The target, a 5-formyltetrahydrofolate cyclo-ligase from Oscillospiraceae: MSSRELTGQQKKALRTEMMHLRREMPFAVRAAADHAIADAVLASPEYAAAKQVFAYVSMPHEVGTRELLARMLADGKTVGLPVCEMQTHTMLFYRLDSMTELVSGAYRIPVPPVSPERLLHPAADTLMLVPMLAFDGDGYRLGAGGGYYDRYLAANRVQTIGICYAACRQAQLPHDEYDRTLTCCVTEQKREDFYGRSE

The starting nanobody: QVQLVESGGGLVQAEGSLRLSCLVSGDIFSNYNMGWYRQAPGKQREFVARINYFGSTDYADSVRGRFTISKDNSKKTLYLQMGSLQPEDTAVYYCRLNSNRIYWGQGTQVTVSS

Computed backbone of the complex, before any changes:
Amino acid sequence: MSSRELTGQQKKALRTEMMHLRREMPFAVRAAADHAIADAVLASPEYAAAKQVFAYVSMPHEVGTRELLARMLADGKTVGLPVCEMQTHTMLFYRLDSMTELVSGAYRIPVPPVSPERLLHPAADTLMLVPMLAFDGDGYRLGAGGGYYDRYLAANRVQTIGICYAACRQAQLPHDEYDRTLTCCVTEQKREDFYGRSE
Amino acid sequence: QVQLVESGGGLVQAEGSLRLSCLVSGDIFSNYNMGWYRQAPGKQREFVARINYFGSTDYADSVRGRFTISKDNSKKTLYLQMGSLQPEDTAVYYCRLNSNRIYWGQGTQVTVSS
Repeated sequence: MSSRELTGQQKKALRTEMMHLRREMPFAVRAAADHAIADAVLASPEYAAAKQVFAYVSMPHEVGTRELLARMLADGKTVGLPVCEMQTHTMLFYRLDSMTELVSGAYRIPVPPVSPERLLHPAADTLMLVPMLAFDGDGYRLGAGGGYYDRYLAANRVQTIGICYAACRQAQLPHDEYDRTLTCCVTEQKREDFYGRSE
Repeated sequence: QVQLVESGGGLVQAEGSLRLSCLVSGDIFSNYNMGWYRQAPGKQREFVARINYFGSTDYADSVRGRFTISKDNSKKTLYLQMGSLQPEDTAVYYCRLNSNRIYWGQGTQVTVSS
């Protein structure tokens, strides 16, 4: 079995474990965590510097973002949400003007209205919020498995903050030479900067 | 791609000082965090000092108070000012950078004679 195949099997197993862990979190604990993460993102220097934020509308297993999205819109930020094309595995960001505009999209993921006039491009003042099922101290992350964020980050230069629950931090994630790192993340407990492993 | 080139190493007497530099070349658009690591012969590579993009620093206990990490973002250069050097500081010193990948420099030798 090749190193990439072993890494893929380890990631699949860990995704299952992380999904289970999230299902077992009490609702009140998740709600408090989601609120604390929103506060930490809004207090970050990356957010203060950003005019445009590429975020996401949370699925049930993800850190909840509906409060965060509403607050960013109220702050006057340009908010972009991903619309994914399943056959091409591409992700594009479209402007959300109001929480009431969300419609059902692919995978029943809420999306903004899709039109050429709403298409956003990453820029120097763009902050991307990256959902993570798990992460480690080196800045590797585990996503949902579609590879959309990995491909986007490989093709586009953009400032990022990873978002995850603290309980999903791992000692070391399986990774290969194609996996990318982040420079920081926010959990409900703290902001963590990633430098690489201390020995 | 991104390359890290250390310089400033050399031979110095105990209690002396050295300043290491790490020049970052290549195109890095996102924020990046940096650090210094060292490896003495026969030992594991160990953390020395680190600095995030916004200037926040942290040090290994063995060097706290003697070493100072700093950077110049406009010159894309990381520094390590090493003071009160002792023979146990003898090692190859490596620059490390994290942006969207983890990069290592080739290392620069620091030798502290008694």

The site spans the target's C-terminal stretch from Glu177 to Glu199, along with Arg157 to Gln159, Asp138, Tyr140, and Pro45 and Glu46 on a helix. Numbering is sequential along each chain, not by an antibody scheme. However plausible, all structures and binding effects here are predicted, not measured. Each trial is compared with the parent sequence, the best design so far.

## Trial 1: Position 33

In the nanobody's CDR1, Asn33 hydrogen-bonds to the backbone of target Thr183 and Phe194 and rests against Tyr195. What does Asn33Phe do?

Result: It is predicted to be very harmful, leaving no reliable binding pose. Phenylalanine cannot make those bonds and may be too bulky.

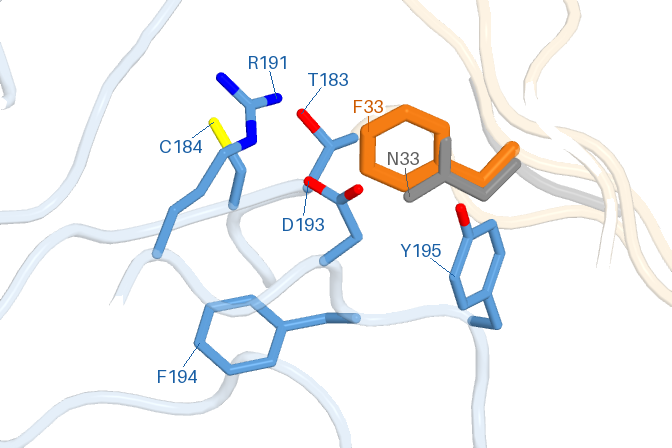
Asn33Phe, old side chain gray and new orange, with target Thr183, Phe194 and Tyr195 in blue. These views use one predicted model apiece and draw its polar contacts as dashes; some don't hold up in repeat predictions, and the text doesn't count them.

## Trial 2: Positions 27 and 101

Asp27 (CDR1) forms a salt bridge with target Arg157. Arg101 (CDR3) lies against the like-charged target Arg180, its backbone bonding to Thr181. How do Asp27His and Arg101Tyr fare?

Result: The pair is predicted to be very harmful, and no credible complex forms. Either new ring might fit poorly.

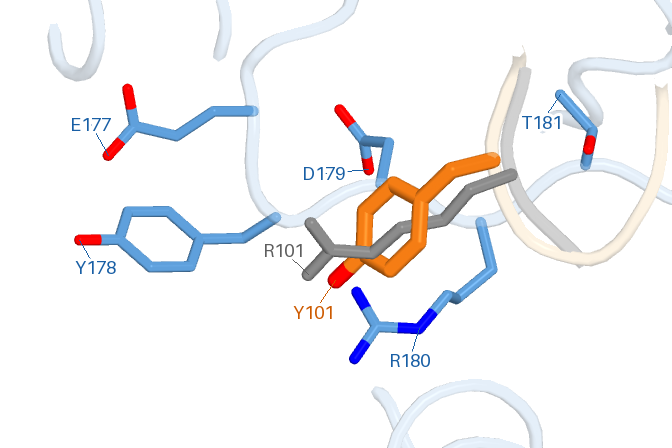
Arg101Tyr with target Glu177, Arg180 and Thr181.

## Trial 3: Positions 27 and 101

What if the same residues, facing target Arg157 and Arg180, undergo Asp27Gln and Arg101Lys?

Result: This is predicted to be harmless but no gain, so the parent sequence stays. Gln27 touches Arg157, and Lys101 keeps the backbone bond. The salt bridge appears dispensable here.

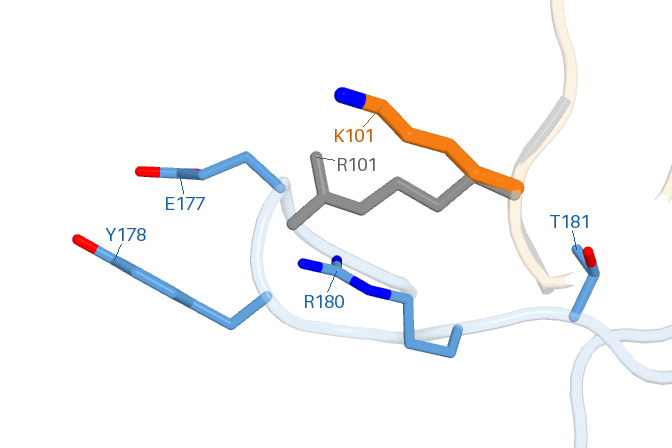
Arg101Lys with target Arg180 and Thr181.

## Trial 4: Positions 56 and 98

Ser56 (CDR2) grazes target Tyr195. Asn98 (CDR3) rests on that ring and hydrogen-bonds to target Thr181 and the backbone of Leu182 and Phe194. What follows from Ser56Asn with Asn98Asp?

Result: No dependable pose emerges, and the changes are predicted to be severely harmful. Aspartate's inability to donate hydrogen bonds is a likely cause, though neither change is isolated.

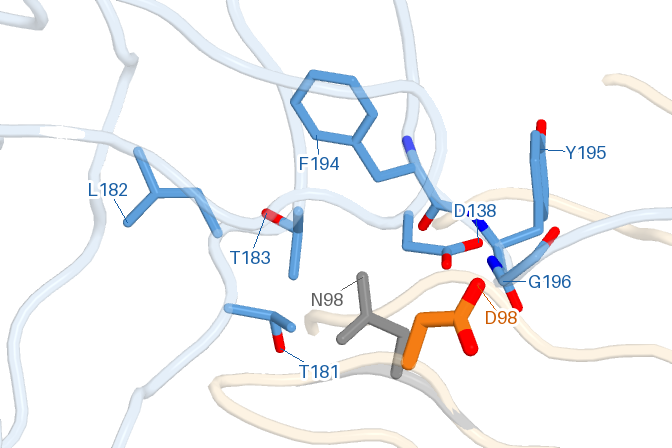
Asn98Asp among target Thr181, Leu182, Phe194 and Tyr195.

## Trial 5: Positions 52 and 102

Asn52 (CDR2) hydrogen-bonds to target Asp193 and Tyr195, while Ile102 (CDR3) contacts target Asp138, Tyr140 and Thr181. What about Asn52Leu plus Ile102Val?

Result: Together they are predicted to be very harmful, with no trustworthy pose. Leucine presumably forfeits the Asp193 bond, and valine may fill too little space.

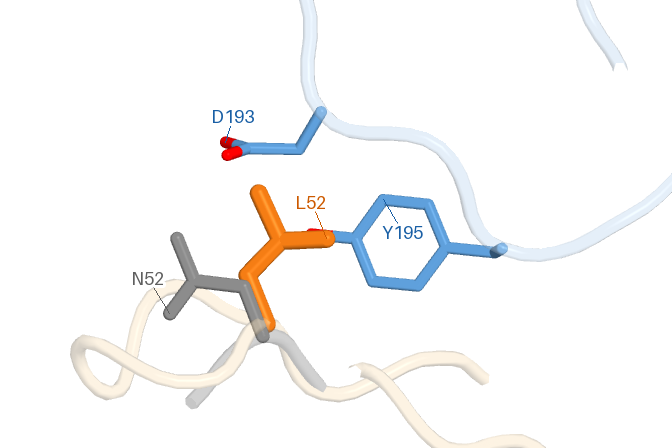
Asn52Leu beside target Asp193 and Tyr195.

## Trial 6: Positions 29 and 52

Phe29 (CDR1) leans on target Arg157, and Asn52 bonds to target Asp193. How do Phe29Val and Asn52Thr perform?

Result: The nanobody cannot be placed confidently, and the pair is predicted to be very harmful. Both short, branched side chains may fail to reach their partners.

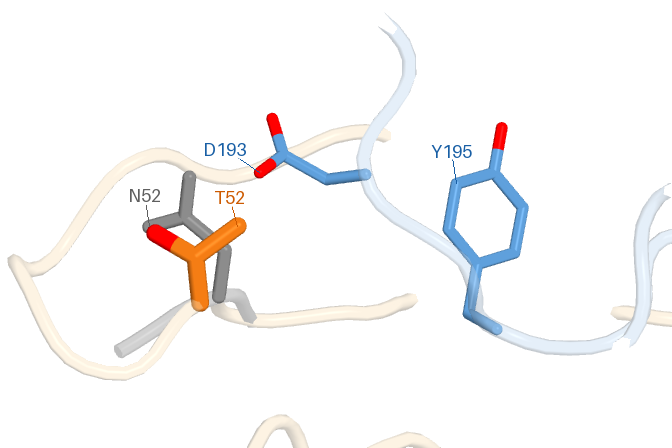
Asn52Thr beside target Asp193 and Tyr195.

## Trial 7: Positions 29 and 30

Phe29 sits against target Arg157, while Ser30 brushes target Val158 and Gln159. What do Phe29Trp and Ser30Lys bring?

Result: They are predicted to be helpful, and both enter the parent sequence. Trp29 covers Arg157 and Val158, Lys30 only skims target Ala124, and nanobody Asn31 stops packing against Gln159. The larger ring may explain the gain, but it is not tested alone.

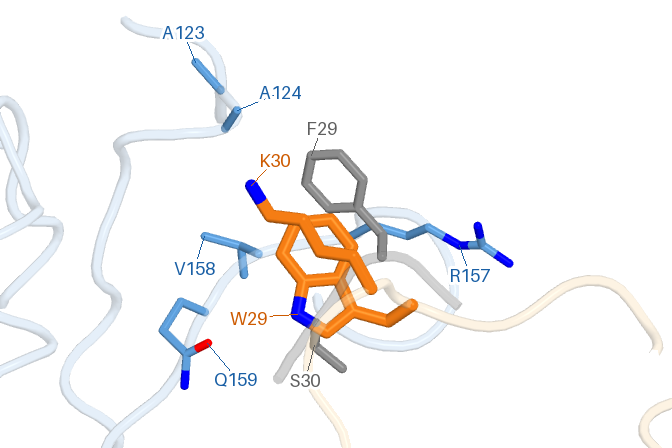
Phe29Trp and Ser30Lys with target Ala124, Arg157, Val158 and Gln159.

## Trial 8: Position 102

Ile102 now touches target Asp138 and Thr181. What effect does Ile102Leu have?

Result: Leucine is predicted to be helpful and is carried forward. It also reaches target Tyr140 and Gly196, and nanobody Arg45 gains a backbone bond to target Ser198. Moving the branch outward seems to fit this patch better without adding volume.

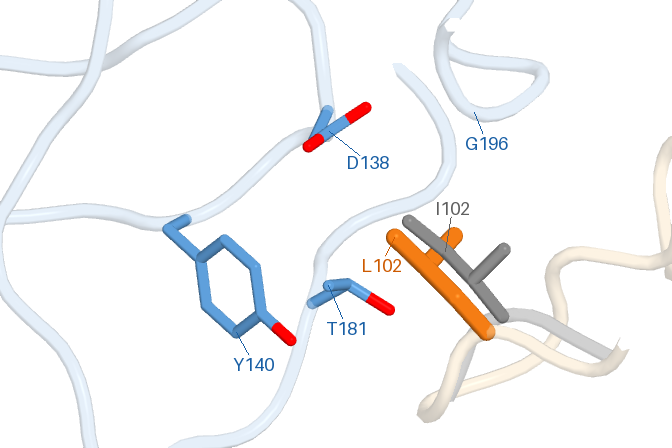
Ile102Leu among target Asp138, Tyr140, Thr181 and Gly196.

## Trial 9: Positions 30 and 54

Lys30 has no lasting partner, and Phe54 (CDR2) lies on target Pro45 and Glu46. What happens with Lys30Ser and Phe54Tyr?

Result: The pair is predicted to be neutral and is not kept. Tyr54 holds the same contacts and Ser30 meets target Gln159. Possibly offsetting this, nanobody Trp29 leaves Val158, and nanobody Tyr53 loses bonds to Glu46 and Gln159.

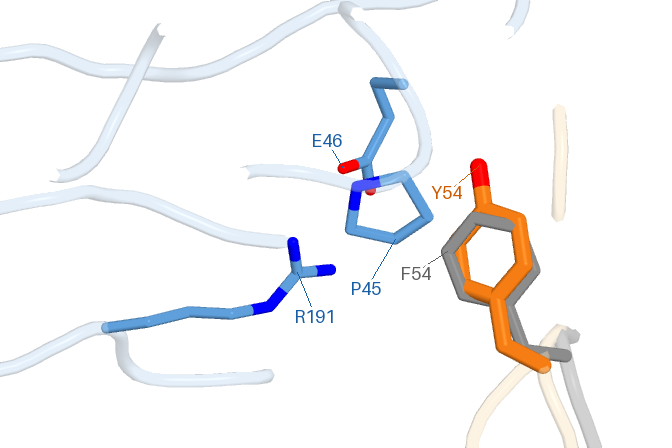
Phe54Tyr near target Pro45, Glu46 and Arg191.

## Trial 10: Positions 54 and 55

Phe54 rests on the target helix, while neighboring Gly55 makes no stable contact. How does Phe54Tyr fare alongside Gly55Asp?

Result: This combination is predicted to be very harmful. The pose shifts, neither residue holds the target, and bonds to target Arg157, Gly196 and Ser198 disappear. Since Tyr54 is tolerated in trial 9, suspicion falls on Asp55, which may strain the loop or repel nearby acids.

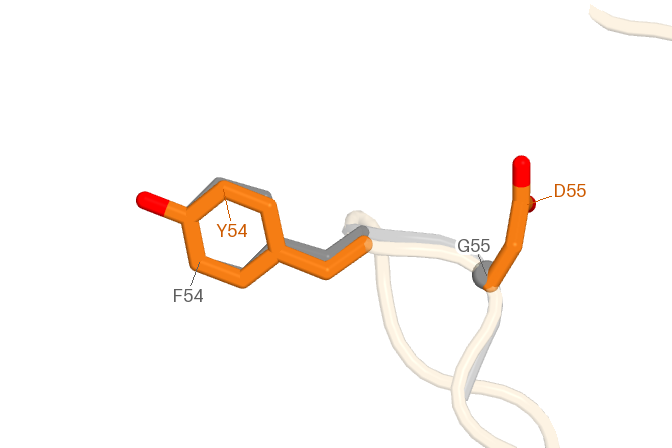
Phe54Tyr and Gly55Asp on the nanobody.

## Trial 11: Positions 28 and 29

Ile28 (CDR1) grazes target Arg157, and Trp29 covers Arg157 and Val158. What comes of Ile28Val with Trp29Phe?

Result: They are predicted to be harmless, without benefit, and the parent sequence stands. Val28 has no steady contact, while Phe29 touches target Arg157, Val158 and Gln159. Either aromatic ring apparently serves.

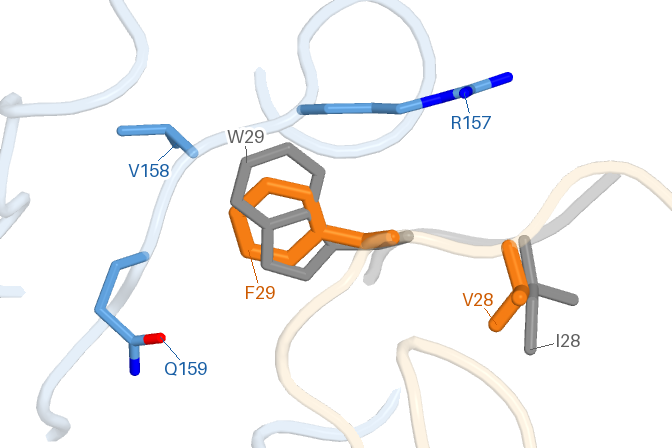
Ile28Val and Trp29Phe with target Arg157, Val158 and Gln159.

## Trial 12: Positions 27 and 33

Asp27 pairs with target Arg157, and Asn33 bonds to the backbone of target Thr183 and Phe194. What do Asp27Trp and Asn33Leu do?

Result: They are predicted to be severely harmful, yielding no convincing pose. As in trial 1, a nonpolar residue at 33 probably leaves those backbone groups unpaired, although Trp27 may contribute.

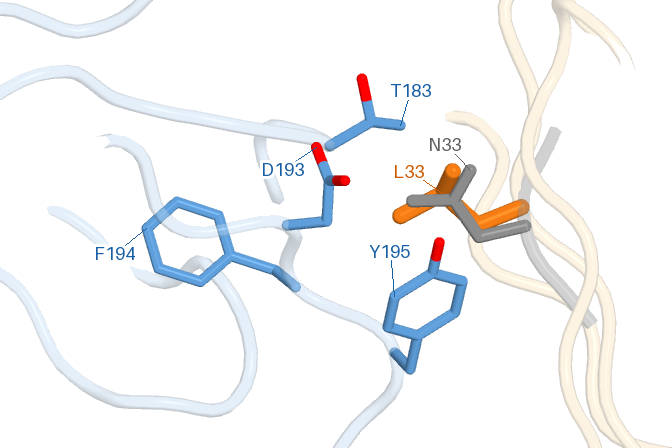
Asn33Leu with target Thr183, Phe194 and Tyr195.

## Trial 13: Positions 99 and 102

Ser99 (CDR3) brushes target Thr181 and Thr183, and Leu102 contacts target Asp138, Tyr140, Thr181 and Gly196. How about Ser99Val and Leu102Ile?

Result: The pair is predicted to be harmful. Val99 remains peripheral, while Ile102 loses Asp138 and Tyr140. That fits the preference for leucine in trial 8, though valine may matter too.

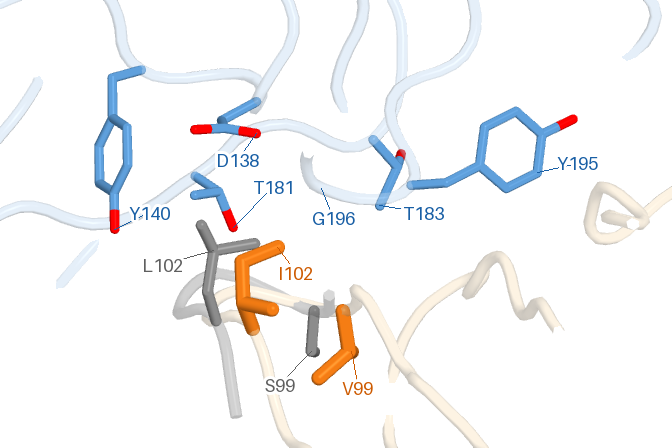
Ser99Val and Leu102Ile with target Asp138, Tyr140, Thr181 and Thr183.

## Trial 14: Positions 52 and 100

Asn52 bonds to target Asp193. Asn100 (CDR3) touches target Arg180 and makes backbone bonds with Thr181. What is the effect of Asn52Asp and Asn100Asp?

Result: The two acids are predicted to be very harmful, and no reliable complex emerges. Repulsion between nanobody Asp52 and target Asp193 is plausible, but Asp100's share is unknown.

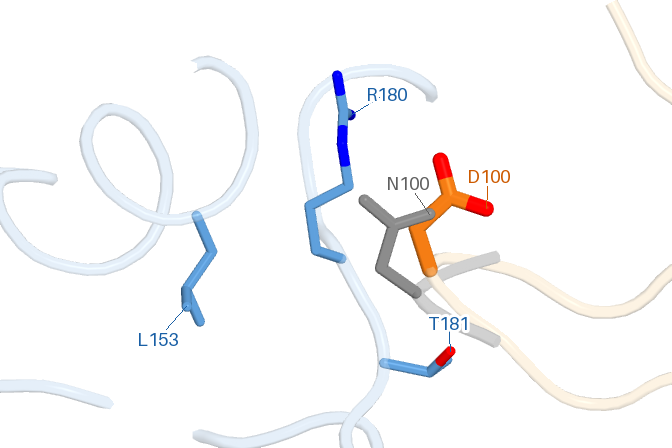
Asn100Asp near target Leu153, Arg180 and Thr181.

## Trial 15: Positions 30 and 99

Lys30 lacks a steady partner, and Ser99 only skims target Thr181 and Thr183. Where do Lys30Ser and Ser99Ala lead?

Result: Together they are predicted to be helpful, and both are kept. Ser30 grazes target Gln159 and Ala99 has no stable contact, so their own contacts do not explain the gain. It may be indirect: nanobody Asn31 engages Gln159 more and nanobody Asn98 packs against target Phe194, though some hydrogen bonds elsewhere vanish.

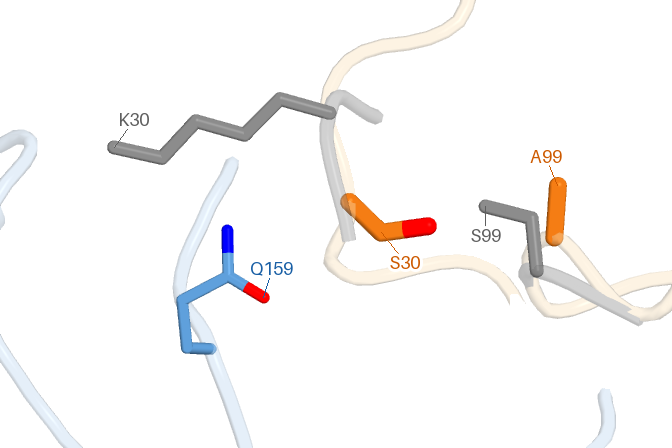
Lys30Ser and Ser99Ala with target Gln159.

## Trial 16: Position 96

Arg96 (CDR3) lies against target Gly196 and hydrogen-bonds to the backbone of Arg197. What does Arg96Ser do?

Result: This change is predicted to be very harmful. Ser96 scarcely reaches target Tyr195, although nanobody Trp104 now touches Gly196. Serine is probably too short to hold the target's tail.

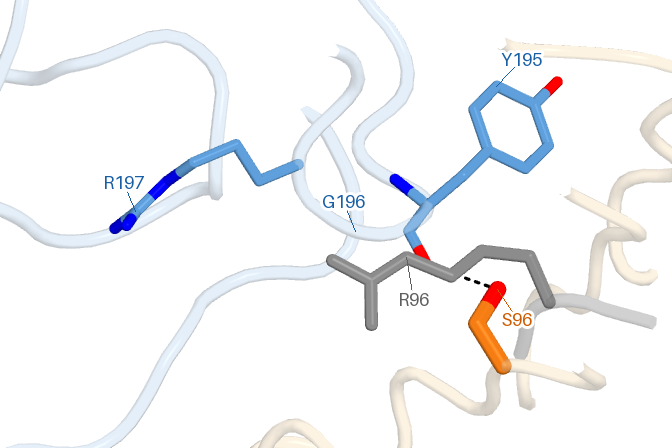
Arg96Ser with target Tyr195, Gly196 and Arg197.

## What this target wants

The best design, from trial 15, carries Phe29Trp, Ser99Ala and Ile102Leu and is predicted to be far better than the start.

Its sequence: QVQLVESGGGLVQAEGSLRLSCLVSGDIWSNYNMGWYRQAPGKQREFVARINYFGSTDYADSVRGRFTISKDNSKKTLYLQMGSLQPEDTAVYYCRLNANRLYWGQGTQVTVSS

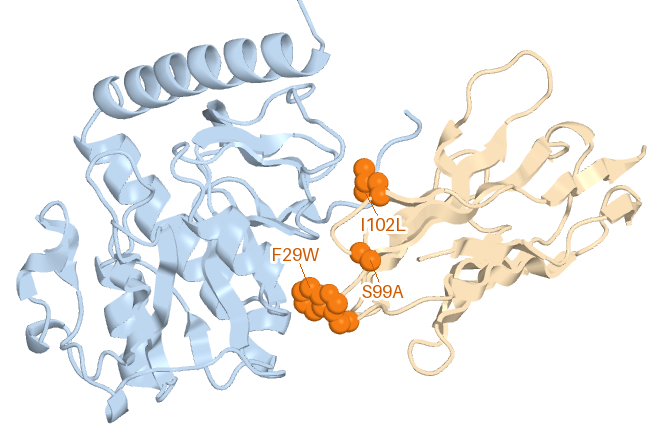
The final complex, target pale blue and nanobody pale orange, with side chains that differ from the start as orange spheres.

The predictions favor a polar core of nanobody Asn33, Asn52 and Asn98, whose amides bond to the target's backbone, Thr181 and Asp193, plus a long Arg96 reaching its tail. Single changes support Asn33 and Arg96, whereas the evidence for Asn52 and Asn98 comes from pairs.

Around that core, they favor leucine over isoleucine at nanobody position 102 and, more tentatively, aromatic rings at 29 and 54, glycine at 55 and a small residue at 99. Positions 27 and 101 together tolerate glutamine and lysine. The predictions argue against nonpolar or acidic replacements for the core asparagines, shortening Arg96, aspartate at 55, and rings at both 27 and 101.